Engineer: The target is an Hpt domain-containing protein from Rhizobiaceae: MPAYAIAFNRPETECRMTSAERPIDFDHLARQTMGQKDLEAEVLRLFLRQARDCVRSIHASQGKDRVGIAHTLKGSARGIGAFNVADQAARLEEMPDDAERVEALCEAVVAVENFLLRLSR

The starting binder is a nanobody, numbered sequentially along its chain: QVQLQESGGGLVQAGGSLRLSCAASGSVSDLFLVGWYRQAPGKQREFVAISLNPDTSYAGSVKGRFTISRDNAKNTVYLQMNSLEPEDTAVYYCNVQDGGYFYWGQGTQVTVSA

This is the structural model for those sequences.
Amino acid sequence: MPAYAIAFNRPETECRMTSAERPIDFDHLARQTMGQKDLEAEVLRLFLRQARDCVRSIHASQGKDRVGIAHTLKGSARGIGAFNVADQAARLEEMPDDAERVEALCEAVVAVENFLLRLSR
Amino acid sequence: QVQLQESGGGLVQAGGSLRLSCAASGSVSDLFLVGWYRQAPGKQREFVAISLNPDTSYAGSVKGRFTISRDNAKNTVYLQMNSLEPEDTAVYYCNVQDGGYFYWGQGTQVTVSA
């Protein structure tokens, strides 16, 4: 889709996609950024950097240390509309040493990464 | 439910500095995405600064002059404004996201005289 279509791809009620296809809720992000597209891009860049750092730290830690990292990522993800990342972070927060939940969170972050790469030209 | 109270605005000469505060109260859990926005007379509200801890971003017109910061223990967000210009005159609003909800303050006036 051309860049113009991305700027208009968020009619609030007309298109809902799965989290794998749209890992960012752009209606939510637009409300946070007052519809300013350069700000949206900057918020997403900041989030991706933080998400990568959190995943790295989760792999290097265990137990209660992971709870704190997952908690931070959960809140940040909710702030930008990455709700599947937030959901998987919340699940890891509940069971920090569950390998399946670590993997699910990592996959959710990768989905955001891949989506953002498709948006970059 | 979160309530926001901005403070620190006022009248200042060009070249001066102000520090804005935004205290969050009520049922605050964690402040993650926080920001400052401004609205000059006759213009639309525009982004000034955001923080997605620990990272920050700024509008080009304020970069290098303004600094957003926060004290999560006090649930307070700050905007340090240096080298103020008359074009910075506006009502400044803080915005925070907590628990998936957006909250806005009432605004604080900043007036920069030549």

How does it sit?

Analyst: Its CDRs lie against a mostly helical surface. CDR1 meets target His71, Thr72, Gly75 and Ser76, CDR2 covers Leu39, Val43 and Leu46, and CDR3 reaches His28 and Gln32. The framework touches the target loop at Met34 and Gln36. None of these binders has been made or assayed, so every structure and outcome is computed.

Engineer: I'm planning to introduce F32N+F102G, in CDR1 and CDR3. What happens to binding?

Analyst: Predicted binding stays put, so the parent sequence stands. Binder Asn32 keeps only target Gly75 of the phenylalanine's three partners, and Gly102 gives up target His28, Arg31 and Gln32. New contacts elsewhere, including a hydrogen bond from binder Gln97 to target Gln32, may compensate.

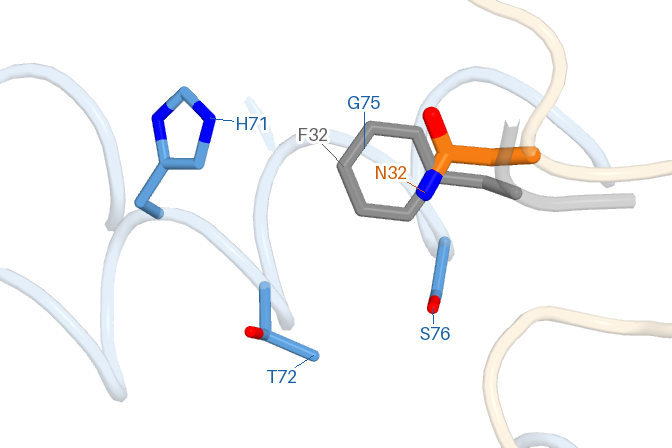
F32N beside target Thr72, Gly75 and Ser76, with the old side chain gray, the new one orange and target residues blue. Here and below, any dashes link polar atoms that lie close in one sampled model; the text goes by what most predictions agree on, which may be fewer bonds.

Engineer: Is binding enhanced by the F32N+F102W variant?

Analyst: Yes, greatly, in the prediction, and it becomes the parent sequence. The pose shifts. Binder Trp102 lies against target Gln32, Thr33 and Val43, with hydrogen bonds from its backbone to Gln32 and to the backbone of target Gly79. Binder Asn32 hydrogen-bonds to target Gln50 and Ser76. Only position 102 differs from the previous variant, which points to tryptophan's broad ring and hydrogen-bond donor.

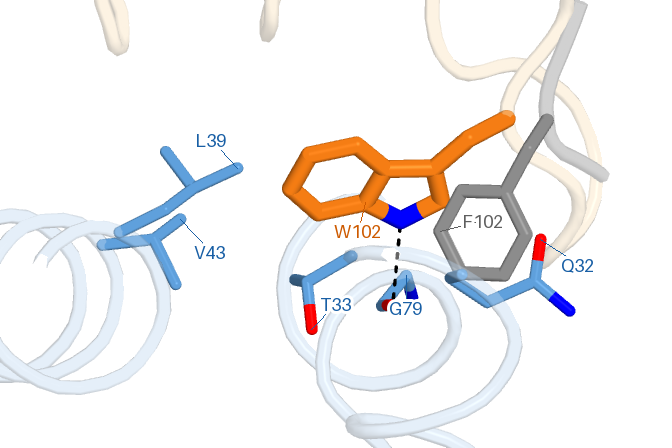
F102W near target Gln32, Thr33, Val43 and Gly79, with the old binder overlaid on the new pose.

Engineer: Does the G100V variant, in CDR3, hold on more tightly?

Analyst: Seemingly yes, by the prediction, and we carry it forward. Binder Val100 keeps glycine's backbone hydrogen bond to target His28 and adds contact with target Arg78. Its branched side chain may also steady the loop. Binder Asn32 loses both hydrogen bonds, while binder Asp30 regains one to target His71.

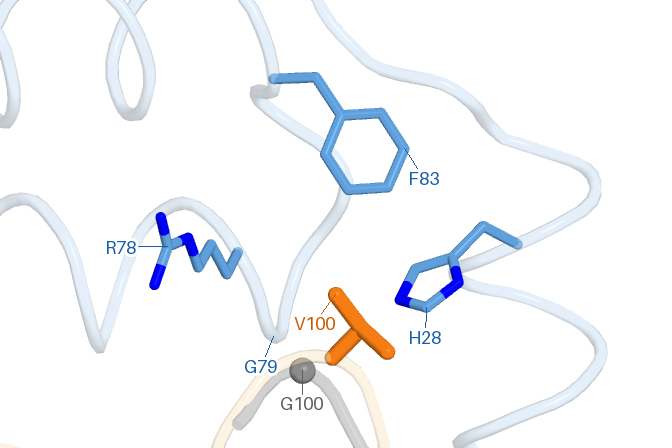
G100V beside target His28 and Arg78.

Engineer: Is binding gained or reduced with I50F+G99R, in CDR2 and CDR3?

Analyst: Sharply reduced, as modelled, so both are dropped. Binder Phe50 still meets target Leu39 and Leu46, trading Glu42 for Val43. Binder Arg99 only grazes target Arg78, much as glycine did. Ring bulk or neighbouring positive charges might be responsible, but the contacts don't settle it.

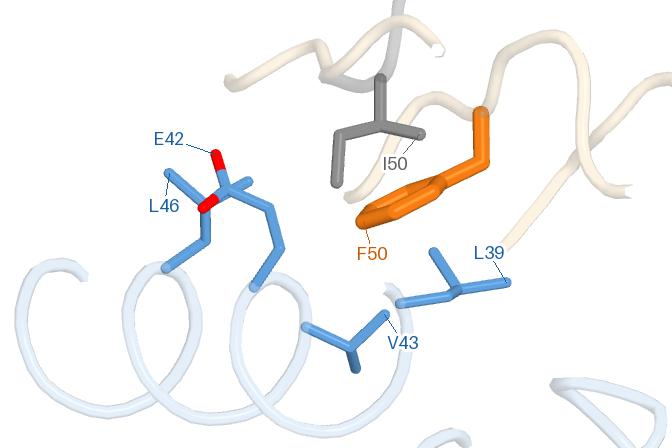
I50F among target Leu39, Glu42, Val43 and Leu46.

Engineer: Suppose I introduce L33G+S57T, in CDR1 and CDR2. What happens?

Analyst: Predicted binding decreases steeply, and we keep the parent sequence. Binder Gly33 has no side chain to replace leucine's hydrophobic contact with target Val43. Binder Thr57 touches target Leu46 but lacks serine's hydrogen bond to Glu42. The salt bridge from binder Asp55 to target Arg49 also goes. Either edit could be responsible.

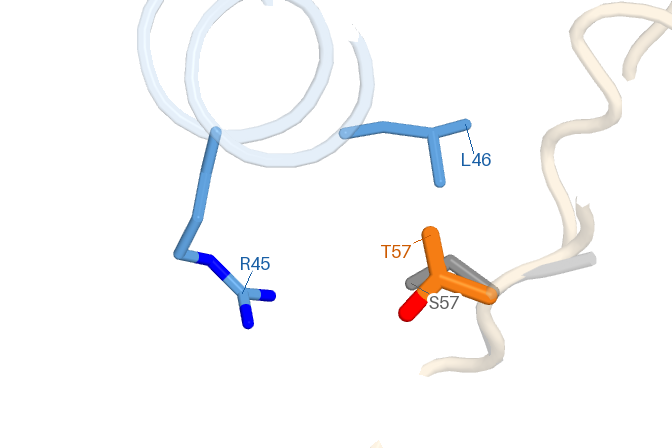
S57T near target Arg45 and Leu46, with the old binder overlaid on the new pose.

Engineer: Is binding enhanced by L52S+V100T, in CDR2 and CDR3?

Analyst: No, it is predicted to diminish, so neither stays. Binder Leu52 nestles against target Leu46, Phe47, Gln50 and Ser76, whereas serine merely brushes the last two. Binder Thr100 keeps the bond to target His28 and trades Arg78 for Phe83. Lost hydrophobic packing at 52 is a plausible cause, though it isn't isolated.

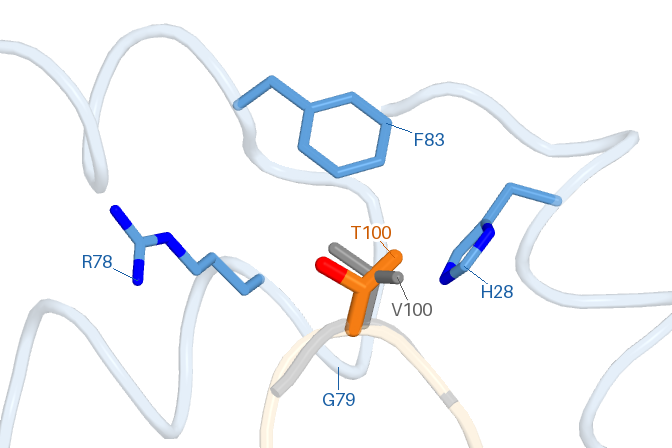
V100T near target His28, Arg78 and Phe83.

Engineer: Does the N32Y+Y101F variant, in CDR1 and CDR3, hold on more tightly?

Analyst: Seemingly not; its modelled grip stays similar, and the parent sequence remains. Binder Tyr32 extends asparagine's contact with target Gly75 to Thr72 and Ser76, without evident benefit. Binder residue 101 hardly reaches target Gln32, with or without its hydroxyl.

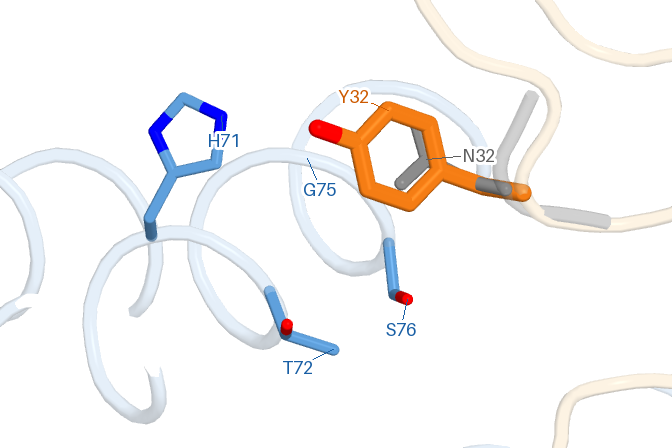
N32Y against target Thr72, Gly75 and Ser76.

Engineer: Is binding gained or reduced with Q97N+V100S, both in CDR3?

Analyst: Greatly reduced in the prediction, so we leave them. Binder Gln97 hydrogen-bonds to the backbone of target Gly75 and rests on Gly79; asparagine, one carbon shorter, seems to fall short. Binder Ser100 loses valine's hold on target His28 and Arg78. Binder Leu33 and Ile50 shed contacts too, suggesting wider loosening.

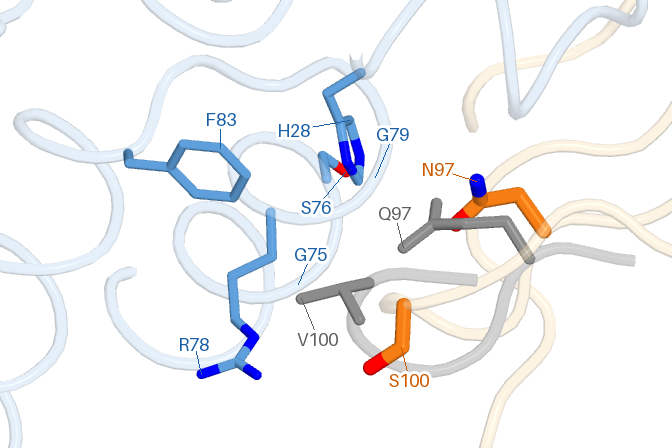
Q97N+V100S near target His28, Gly75, Arg78 and Gly79.

Engineer: I'm planning V100K+W102M in the same loop. What happens to binding?

Analyst: It is expected to fall a long way, and the parent sequence stands. Binder Lys100 loses the backbone bond to target His28 and the contact with Arg78, whose charge may repel it. Binder Met102 retains only packing against target Gln32, with neither of tryptophan's hydrogen bonds. Both losses could contribute.

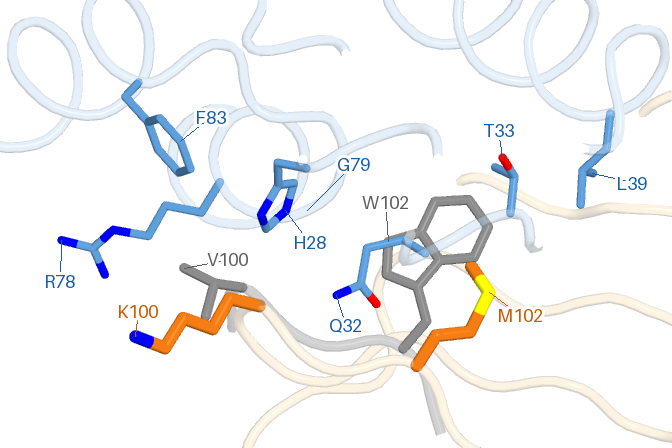
V100K+W102M near target His28, Gln32, Thr33 and Arg78.

Engineer: Is binding enhanced by the S57R variant, in CDR2?

Analyst: No, predicted binding is essentially unaltered, so serine stays. Binder Arg57 replaces the hydrogen bond to target Glu42 with a salt bridge and leans on target Arg45 and Leu46. Repulsion from Arg45 may cancel the benefit.

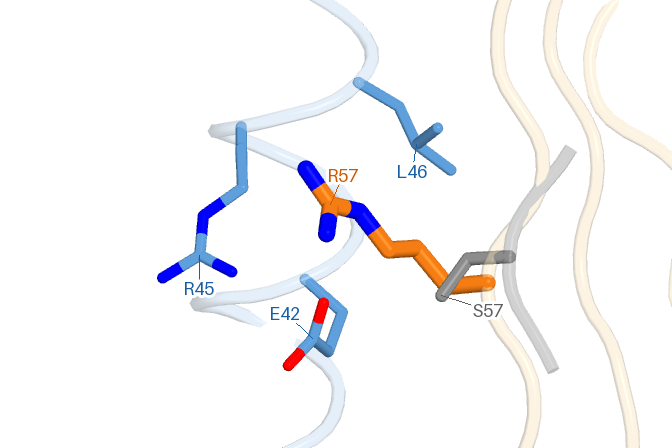
S57R beside target Glu42, Arg45 and Leu46.

Engineer: Does the L33T+W102Y variant hold on more tightly?

Analyst: Seemingly not; its computed grip loosens greatly, and both edits are discarded. Binder Thr33 loses leucine's contact with target Val43. Binder Tyr102 touches target Gln32 and Gly79, but misses Thr33, Val43 and both hydrogen bonds. An aromatic ring alone may not suffice, though the edit at 33 clouds that reading.

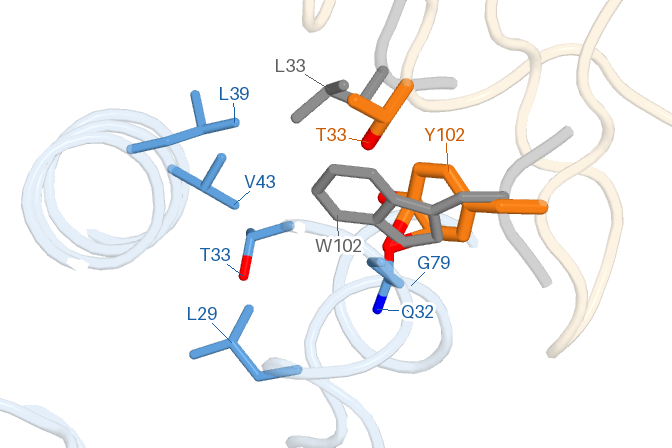
L33T+W102Y near target Gln32, Thr33, Val43 and Gly79.

Engineer: Is binding gained or reduced with W102Q alone?

Analyst: Heavily reduced, by the prediction, so tryptophan stays. Binder Gln102 touches target Gln32 and hydrogen-bonds to the backbone of Arg31, but leaves Thr33, Val43 and Gly79. Binder Gln97 and Val100 also lose their hydrogen bonds. This single edit suggests that tryptophan helps seat the whole of CDR3.

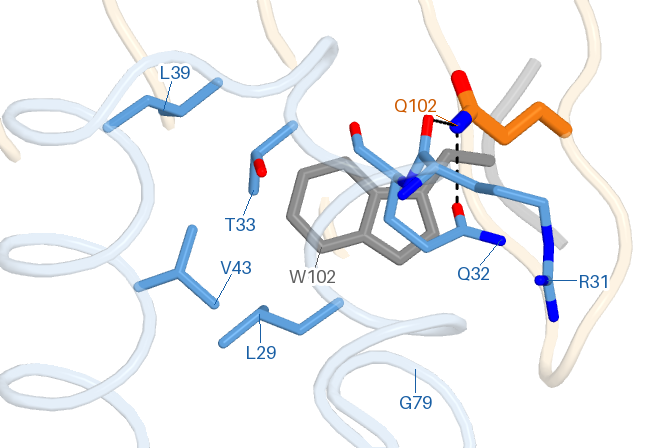
W102Q among target Arg31, Gln32, Thr33, Val43 and Gly79.

Engineer: What happens if I introduce N53V+Q97H, in CDR2 and CDR3?

Analyst: Predicted binding decreases greatly, and neither is kept. In the parent sequence, binder Asn53 bonds through its backbone to target Gln50, and binder Gln97 to the backbone of target Gly75. The variant yields no reliable placement, so its contacts can't explain the drop.

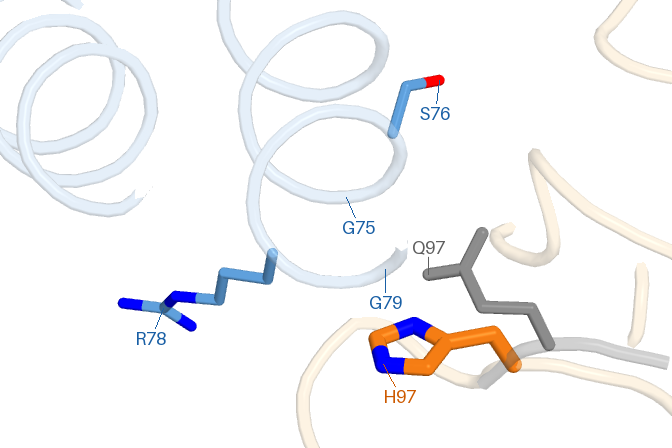
Q97H with target Gly75, Ser76, Arg78 and Gly79.

Engineer: Is binding enhanced by D55G+D98H, in CDR2 and CDR3?

Analyst: Yes, enhanced in the model, and this becomes the parent sequence. Binder Gly55 gives up aspartate's salt bridge with target Arg49, which binder Pro54 now rests against. Binder Arg45 gains a backbone hydrogen bond to target Gln36. Position 98 makes no stable contact before or after. Glycine might let CDR2 settle differently, but the contacts don't clearly explain the gain or credit either edit.

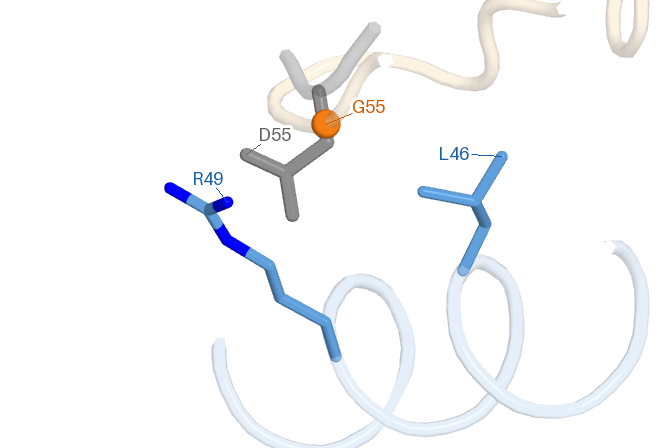
D55G near target Leu46 and Arg49.

Engineer: Does the P54Y+G99W variant, in the same loops, hold on more tightly?

Analyst: Seemingly not; its predicted grip loosens, so we keep the parent sequence. Binder Tyr54 retains proline's contact with target Gln50 but loses Arg49. Binder Trp99 reaches target Arg78, which glycine only skimmed, yet binder Trp102 leaves target Leu29 and the bond to target Gln36 disappears.

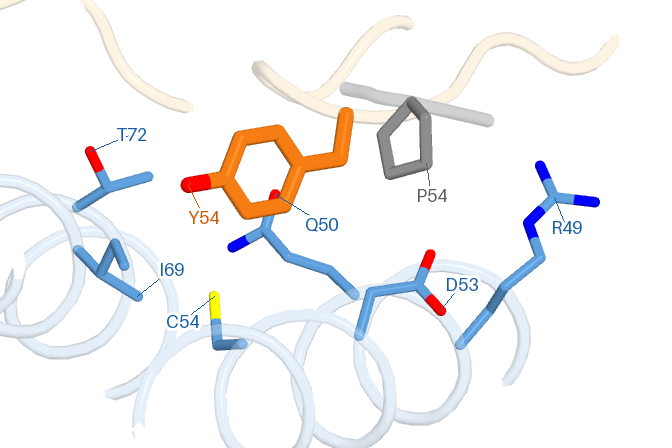
P54Y near target Arg49, Gln50 and Thr72.

Engineer: Is binding gained or reduced with P54F?

Analyst: Reduced, as computed, so proline stays. Binder Phe54 touches target Gln50 and Thr72 but leaves Arg49. Backbone bonds from binder Asn53 to target Gln50 and binder Arg45 to target Gln36 vanish, despite new bonds elsewhere. Since tyrosine also loses Arg49, proline's compact, rigid ring may shape this turn better.

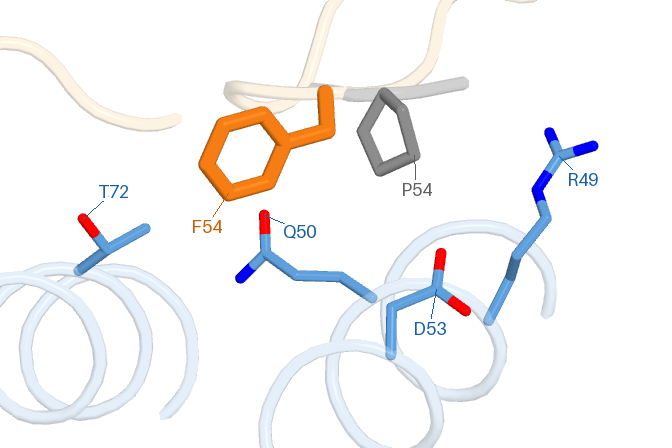
P54F near target Arg49, Gln50 and Thr72.

Engineer: Which design comes out best overall?

Analyst: The one carrying F32N+D55G+D98H+G100V+F102W, which is predicted to bind far better than the start, with a confidently modelled interface: QVQLQESGGGLVQAGGSLRLSCAASGSVSDLNLVGWYRQAPGKQREFVAISLNPGTSYAGSVKGRFTISRDNAKNTVYLQMNSLEPEDTAVYYCNVQHGVYWYWGQGTQVTVSA

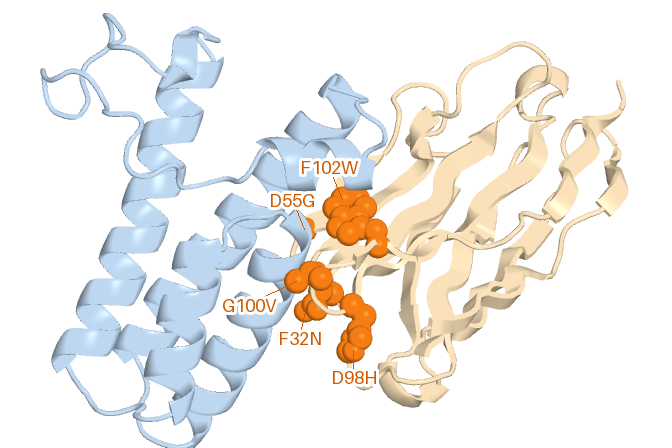
The final complex, with the target pale blue, the binder pale orange and the side chains that differ from the start as orange spheres.

Engineer: So what does this target want from a binder?

Analyst: The predictions favor tryptophan at binder position 102, spanning target Leu29, Gln32, Thr33 and Val43 and bonding to the backbone of Gly79. They also favor valine at 100, against target Arg78, and proline at 54, against Arg49 and Gln50. Single edits support all three.

Paired edits suggest keeping binder Leu33, Ile50 and Leu52 as aliphatic side chains over target Leu39, Val43, Leu46 and Phe47, and binder Gln97 for its reach to Gly75. Glycine at 55 and histidine at 98 are favored as a pair. Binder position 32 appears tolerant, and 57 accepts serine or arginine opposite target Glu42.

The predictions argue against smaller replacements for Trp102 and aromatic rings at 54. More tentatively, they disfavor shrinking the binder's leucines or placing positive charge near target Arg78. Extra contacts, even a salt bridge, don't by themselves improve predicted binding.